Scientist: The surface this binder covers combines strands, loops and a stretch of helix on an HTH cro/C1-type domain-containing protein from Gammaproteobacteria.

The target sequence is: MTICKLCHSYSISILKVKDSFTYKGQEIEFEVEYSVCNSCQREFIDSQQIQKNDATILNAKKLADGLLSSEEIKKIRTNLDLTQEMASKVFGGGVNAFSKYESGKVAQSAAMDRLLRLADEFSFVFQWLMAFSGCTVKSEAYGNLELVACSELQQFQASVK

The starting design, a 75-residue minibinder, is: GPPTLVIRLPPEPSELATLRRIADVAARIDDSDLRNYEIYFDVRGSRSTYYVSGRNIYFRSDGRVRRVPLADLLQ

How do they meet?

Colleague: A binder loop pairs with the backbone of the target strand at Arg42 and Glu43. The binder's strands reach the target's Lys5 and Leu6, a patch formed by Val32, Tyr34 and Ile45, and the helix carrying Ile50. All structures and outcomes here are computed, not measured. Each candidate carries one substitution in the binder and is compared with the incumbent, the best design so far.

Scientist: Does changing glutamate 38 to lysine reduce predicted affinity?

Colleague: No, it seems steady, so the starting design stays. On the binder's second strand, Glu38 forms a salt bridge with the target's Lys5 and a hydrogen bond with its Ser47. Lysine loses both and puts a like charge near Lys5, but pairs with the target's Asp46, which may compensate.

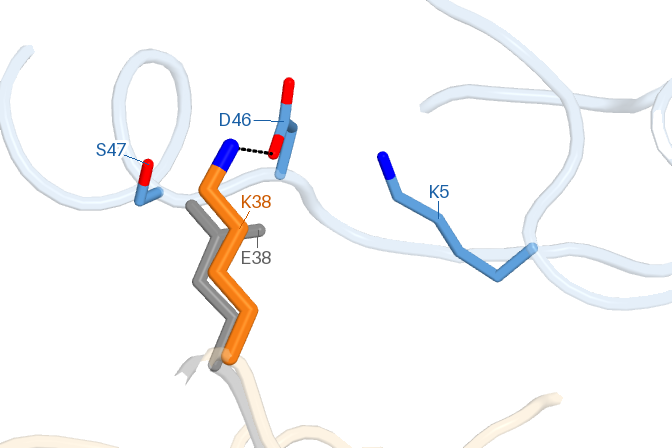
Glutamate 38 to lysine near target Lys5, Asp46 and Ser47, with the old side chain gray, the new one orange and target residues blue. Throughout, dashed lines are the polar contacts of just the one model drawn; the text counts only contacts that most of the models share.

Scientist: Suppose I claim that tyrosine 58 to phenylalanine makes a better binder. Do you agree?

Colleague: I agree, it is predicted to bind better and becomes the incumbent. Either ring, on the fourth strand, rests against the target's Ile50. With the hydroxyl gone, the binder's Arg67 gains a salt bridge to the target's Asp54. A purely nonpolar ring may suit the isoleucine while leaving room for that pair.

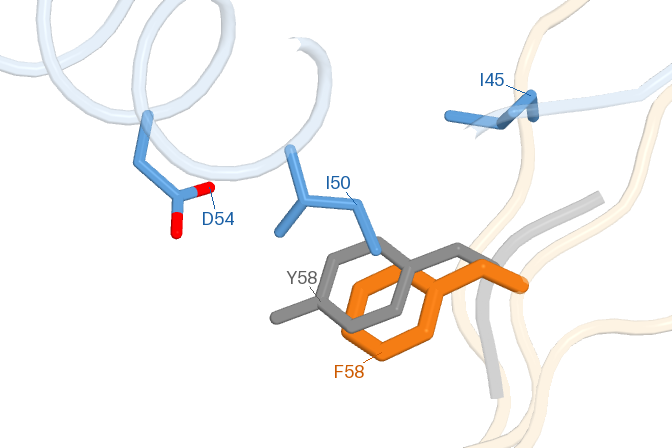
Tyrosine 58 to phenylalanine, with target Ile45, Ile50 and Asp54.

Scientist: Is the serine 48 to lysine candidate stronger or weaker than the incumbent?

Colleague: Much weaker, by prediction. Ser48 sits in the pairing loop and only grazes the target's Arg42 and Glu43. Lysine merely brushes Glu43, and the binder's Arg47 loses its backbone hydrogen bond to Arg42. The longer side chain may disturb the loop's shape.

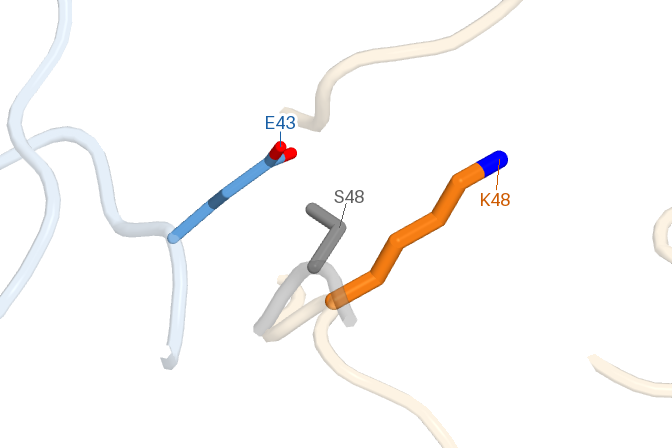
Serine 48 to lysine, with target Glu43.

Scientist: Is arginine 60 to glutamine expected to enhance or reduce affinity?

Colleague: It is expected to reduce it. From the fourth strand, Arg60 lies against the target's Tyr34, hydrogen bonds to it and forms a salt bridge with its Glu43. Glutamine touches Tyr34, Glu43 and Phe44 and bonds to the Glu43 backbone, while the binder's Ser48 gains a backbone bond to the target's Arg42. A neutral amide may fit this partly nonpolar site less well.

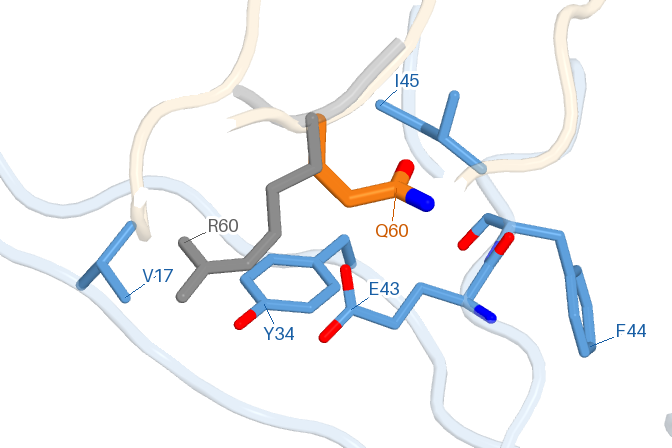
Arginine 60 to glutamine, with target Val17, Tyr34, Glu43, Phe44 and Ile45.

Scientist: Would arginine 64 to serine leave the binding any different?

Colleague: Yes, it is modelled as far weaker. On the fifth strand, Arg64 makes a salt bridge with the target's Asp19. Serine keeps a hydrogen bond there, and the binder's Ser48 again picks up its backbone bond, but these apparently cannot replace a long, positive side chain.

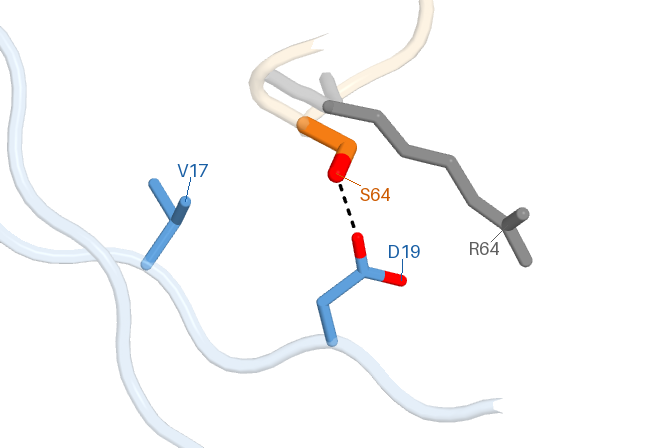
Arginine 64 to serine, with target Val17 and Asp19.

Scientist: Does valine 65 to isoleucine lower affinity?

Colleague: No, predicted affinity holds, and valine stays. Both branched side chains reach from the fifth strand to the target's Val32, Tyr34 and Ile45. The patch seems to accommodate an extra carbon without rewarding it.

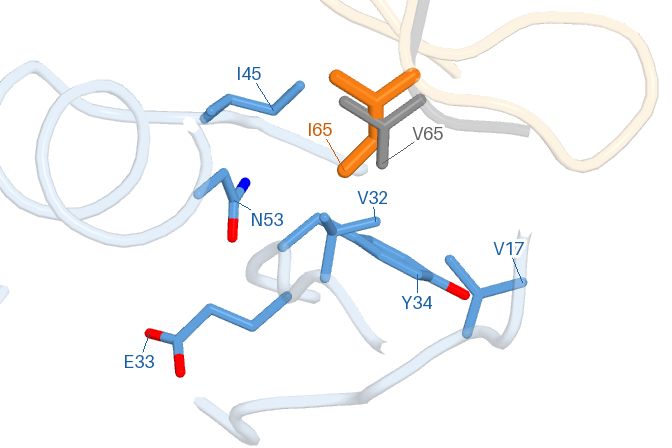
Valine 65 to isoleucine, with target Val17, Val32, Glu33, Tyr34, Ile45 and Asn53.

Scientist: My claim is that aspartate 42 to tryptophan beats the incumbent. Agree or disagree?

Colleague: Disagree; its predicted binding is far worse. The binder's Asp42, on the second strand, touches the target's Leu6 and pairs with its Arg42. With tryptophan, the binder cannot be placed reliably on the target, so the new contacts are unknown. Lost charge and added bulk are both plausible causes.

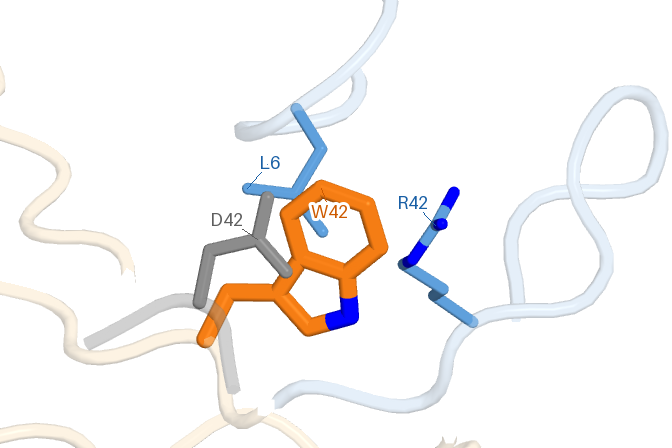
Aspartate 42 to tryptophan, with target Leu6 and Arg42.

Scientist: Is the binder stronger or weaker with phenylalanine 59 changed to glutamate?

Colleague: Far weaker in the prediction, and it sits differently on the target. Phe59, on the fourth strand, hardly reaches the target's Ile45, and glutamate makes no consistent contact. The ring may support the binder's own fold, a job a charged group would do poorly.

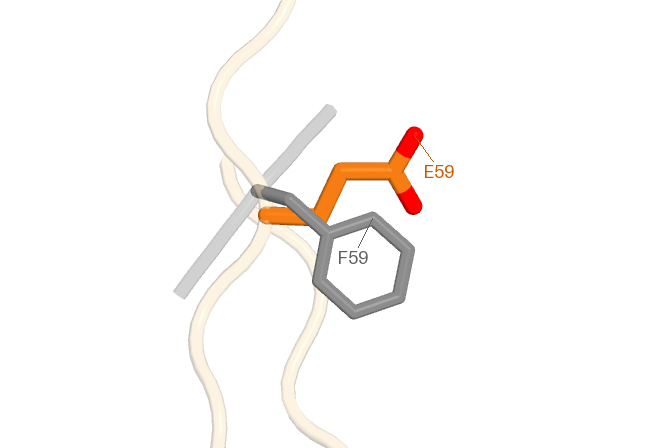
Phenylalanine 59 to glutamate, with the old binder laid onto the new pose and no target residue close enough to draw.

Scientist: Should we expect threonine 49 to phenylalanine to raise or lower affinity?

Colleague: We should expect it to lower it. In the pairing loop, Thr49 touches the target's Leu6 and bonds to the Glu43 backbone through both its own backbone and its hydroxyl. Phenylalanine keeps the backbone bond and spreads over the target's Cys4, Lys5, Leu6, Arg42 and Phe44, while the binder's Thr4 meets Lys5. The wider contact apparently does not repay the lost hydroxyl bond.

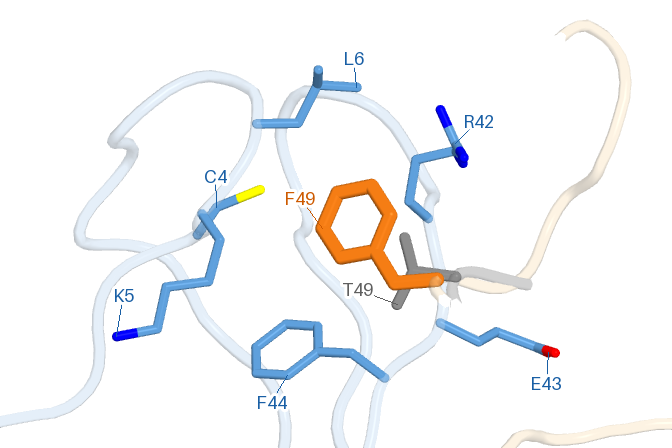
Threonine 49 to phenylalanine, with target Cys4, Lys5, Leu6, Arg42, Glu43 and Phe44.

Scientist: Would serine 48 to threonine make any difference to binding?

Colleague: Yes, the computed binding is weaker. Threonine retains a hydroxyl and only skims the target's Glu43, yet the binder's Ser46 and Arg47 both lose their backbone bonds to the target's Arg42. Even a branch this small may alter how the loop lies.

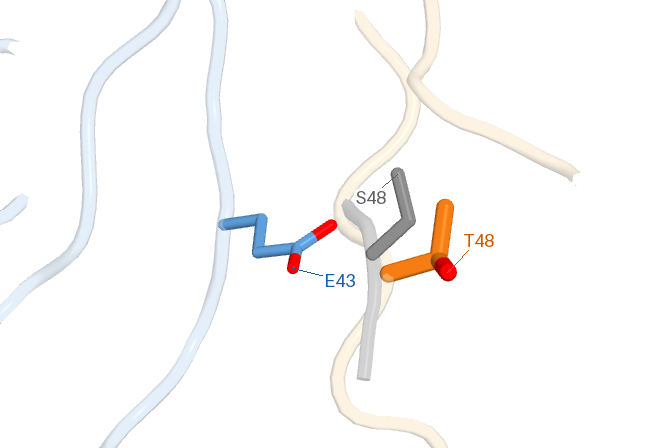
Serine 48 to threonine, with target Glu43.

Scientist: Does serine 48 to glutamate reduce affinity?

Colleague: Yes, predicted affinity drops sharply. Where serine makes only a glancing contact, glutamate puts a negative charge beside the target's Glu43. Repulsion probably contributes, but since lysine and threonine also fare worse, the shared problem is more likely size.

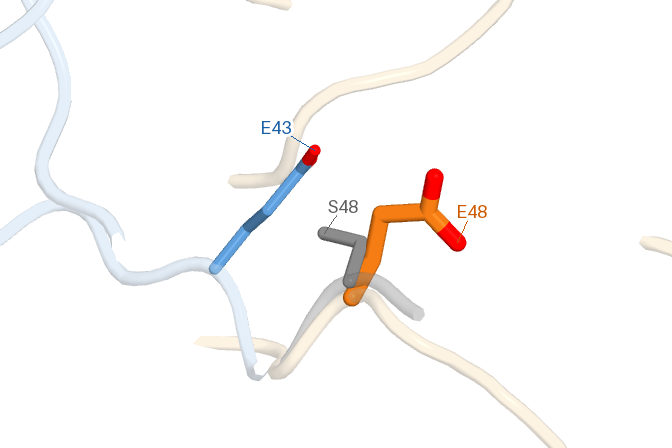
Serine 48 to glutamate, with target Glu43.

Scientist: Say I claim phenylalanine 58 to tryptophan improves on the incumbent. Do you agree?

Colleague: I disagree; it is predicted to bind worse. Tryptophan still lies against the target's Ile50, but the salt bridge between the binder's Arg67 and the target's Asp54 disappears. That bridge is absent with tyrosine too, suggesting that both larger rings interfere with it.

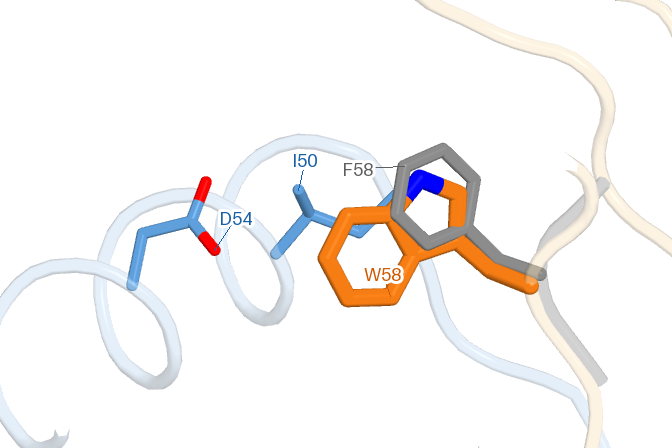
Phenylalanine 58 to tryptophan, with target Ile50 and Asp54.

Scientist: Is the arginine 8 to serine candidate stronger or weaker?

Colleague: Neither, it is modelled as about on par, and arginine stays. On the first strand, Arg8 just brushes the target's Leu6, and serine has no lasting contact. There seems to be little here to lose.

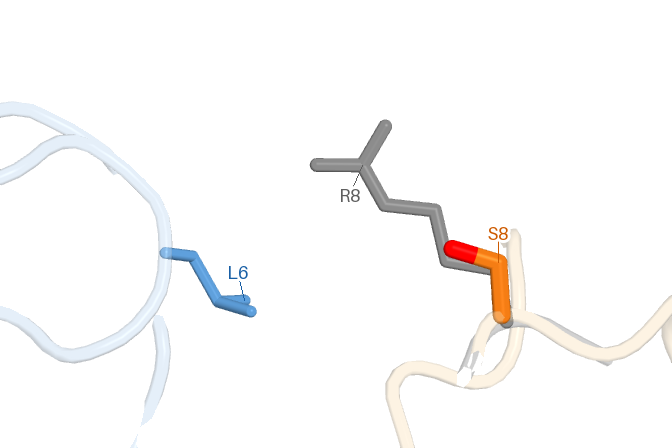
Arginine 8 to serine, with target Leu6.

Scientist: Is arginine 47 to leucine expected to enhance affinity or reduce it?

Colleague: It is expected to do neither, so the incumbent stands. In the pairing loop, leucine gives up arginine's salt bridge with the target's Glu43 and its hydrogen bond to the Gln41 backbone. It leans on both residues instead and keeps the backbone bonds to the target's Arg42 and Glu43, which may be this position's main contribution.

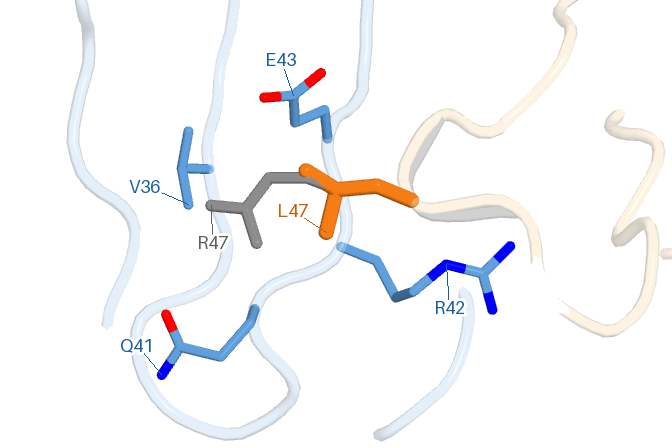
Arginine 47 to leucine, with target Val36, Gln41, Arg42 and Glu43.

Scientist: Would valine 43 to arginine change how the binder holds the target?

Colleague: Yes, the predicted hold is much weaker. Either side chain, on the second strand, scarcely meets the target's Arg42. However, the binder's Arg8 now sits near that positive charge, and its Arg47 loses the backbone bond to Arg42. The damage looks indirect, perhaps through a shift in the strand and adjoining loop.

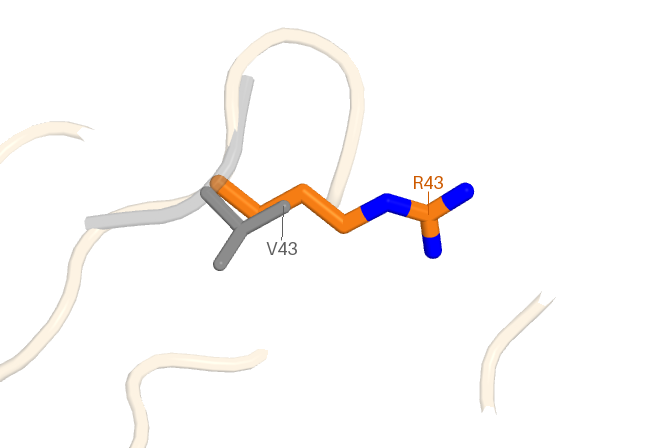
Valine 43 to arginine, with no target residue close enough to draw.

Scientist: Does tyrosine 51 to histidine cost any affinity?

Colleague: No, predicted affinity increases, and this becomes the incumbent. On the third strand, Tyr51 rests on the target's Ser47 and Ile50. Histidine keeps those contacts, adds the target's Asp46 and hydrogen bonds to its Ile45 backbone. The binder's Glu38 also gains a bond to the Ser47 backbone. The smaller ring, with its nitrogens, may fit better against the start of this helix.

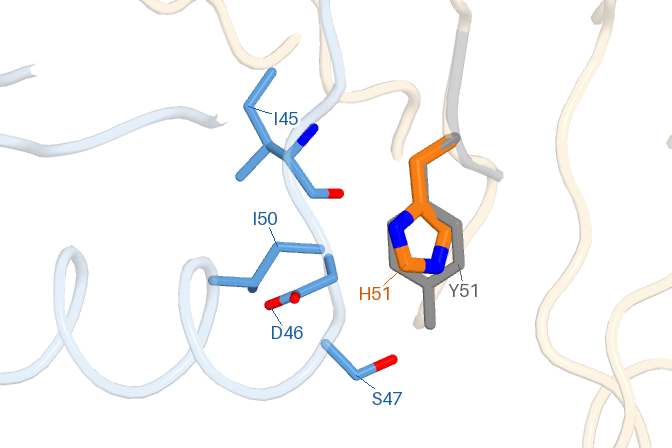
Tyrosine 51 to histidine, with target Ile45, Asp46, Ser47 and Ile50.

Scientist: I claim arginine 60 to leucine gives a better binder. Agree or disagree?

Colleague: Disagree; the prediction is about equal, and arginine stays. Leucine loses the hydrogen bond to the target's Tyr34 and the salt bridge with its Glu43, but touches both and adds Ile45. Nonpolar contact may offset the lost bonds in a way glutamine does not, although that candidate comes from a different incumbent.

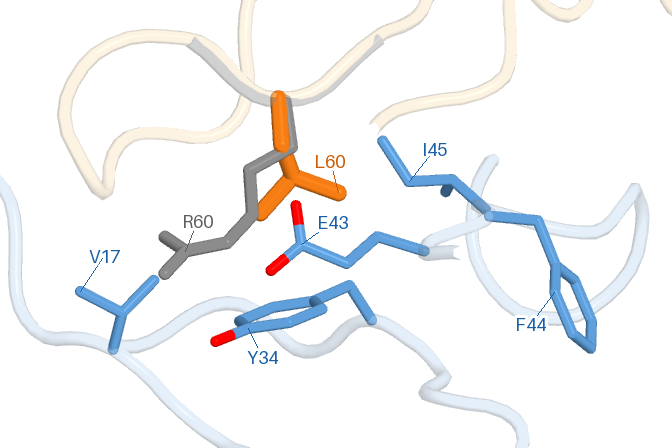
Arginine 60 to leucine, with target Val17, Tyr34, Glu43, Phe44 and Ile45.

Scientist: Does serine 53 to aspartate come out stronger or weaker?

Colleague: Neither, its computed binding is about level, so serine stays. On the third strand, Ser53 only just reaches the target's Ile50, and aspartate finds no stable partner. The position appears peripheral.

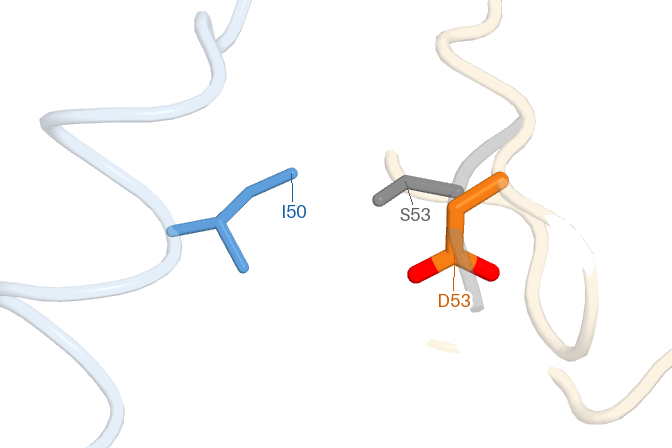
Serine 53 to aspartate, with target Ile50.

Scientist: Which design is best overall?

Colleague: The one carrying tyrosine 58 to phenylalanine and tyrosine 51 to histidine. It is predicted to bind far better than the start, with a confidently modelled interface.

Its sequence is: GPPTLVIRLPPEPSELATLRRIADVAARIDDSDLRNYEIYFDVRGSRSTYHVSGRNIFFRSDGRVRRVPLADLLQ

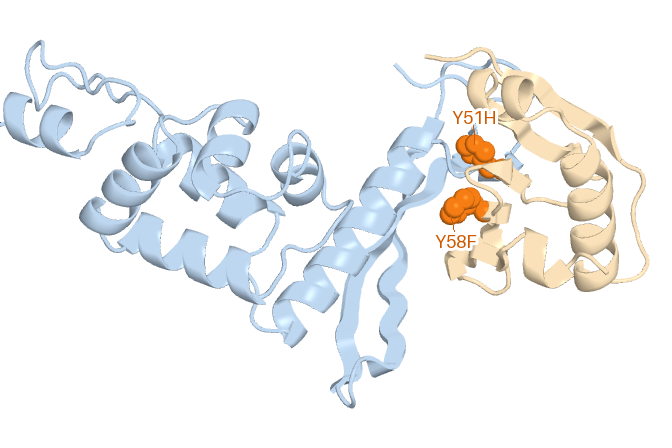
The whole final complex, with the target pale blue, the binder pale orange and the side chains that differ from the start as orange spheres.

Scientist: So what does this target want from a binder?

Colleague: The predictions favor a binder loop, residues 46 to 49, whose backbone pairs with the target's Arg42 and Glu43, with a small serine at 48 and threonine's hydroxyl at 49. Around the target's Ile50, they favor histidine at binder position 51, able to bond to the backbone nearby, and phenylalanine at 58, alongside the binder's Arg67 paired with the target's Asp54. The binder's Asp42 should keep facing the target's Arg42, and its Arg64 the target's Asp19.

The target's Tyr34 patch accepts valine or isoleucine at binder position 65 and arginine or leucine at 60, though glutamine there fares worse. Binder positions 8, 38, 47 and 53 tolerate the substitutions tried. The predictions argue against enlarging binder residues 42, 48, 49 or 58, and against putting charge in place of the binder's Val43 or Phe59, even though those two hardly touch the target.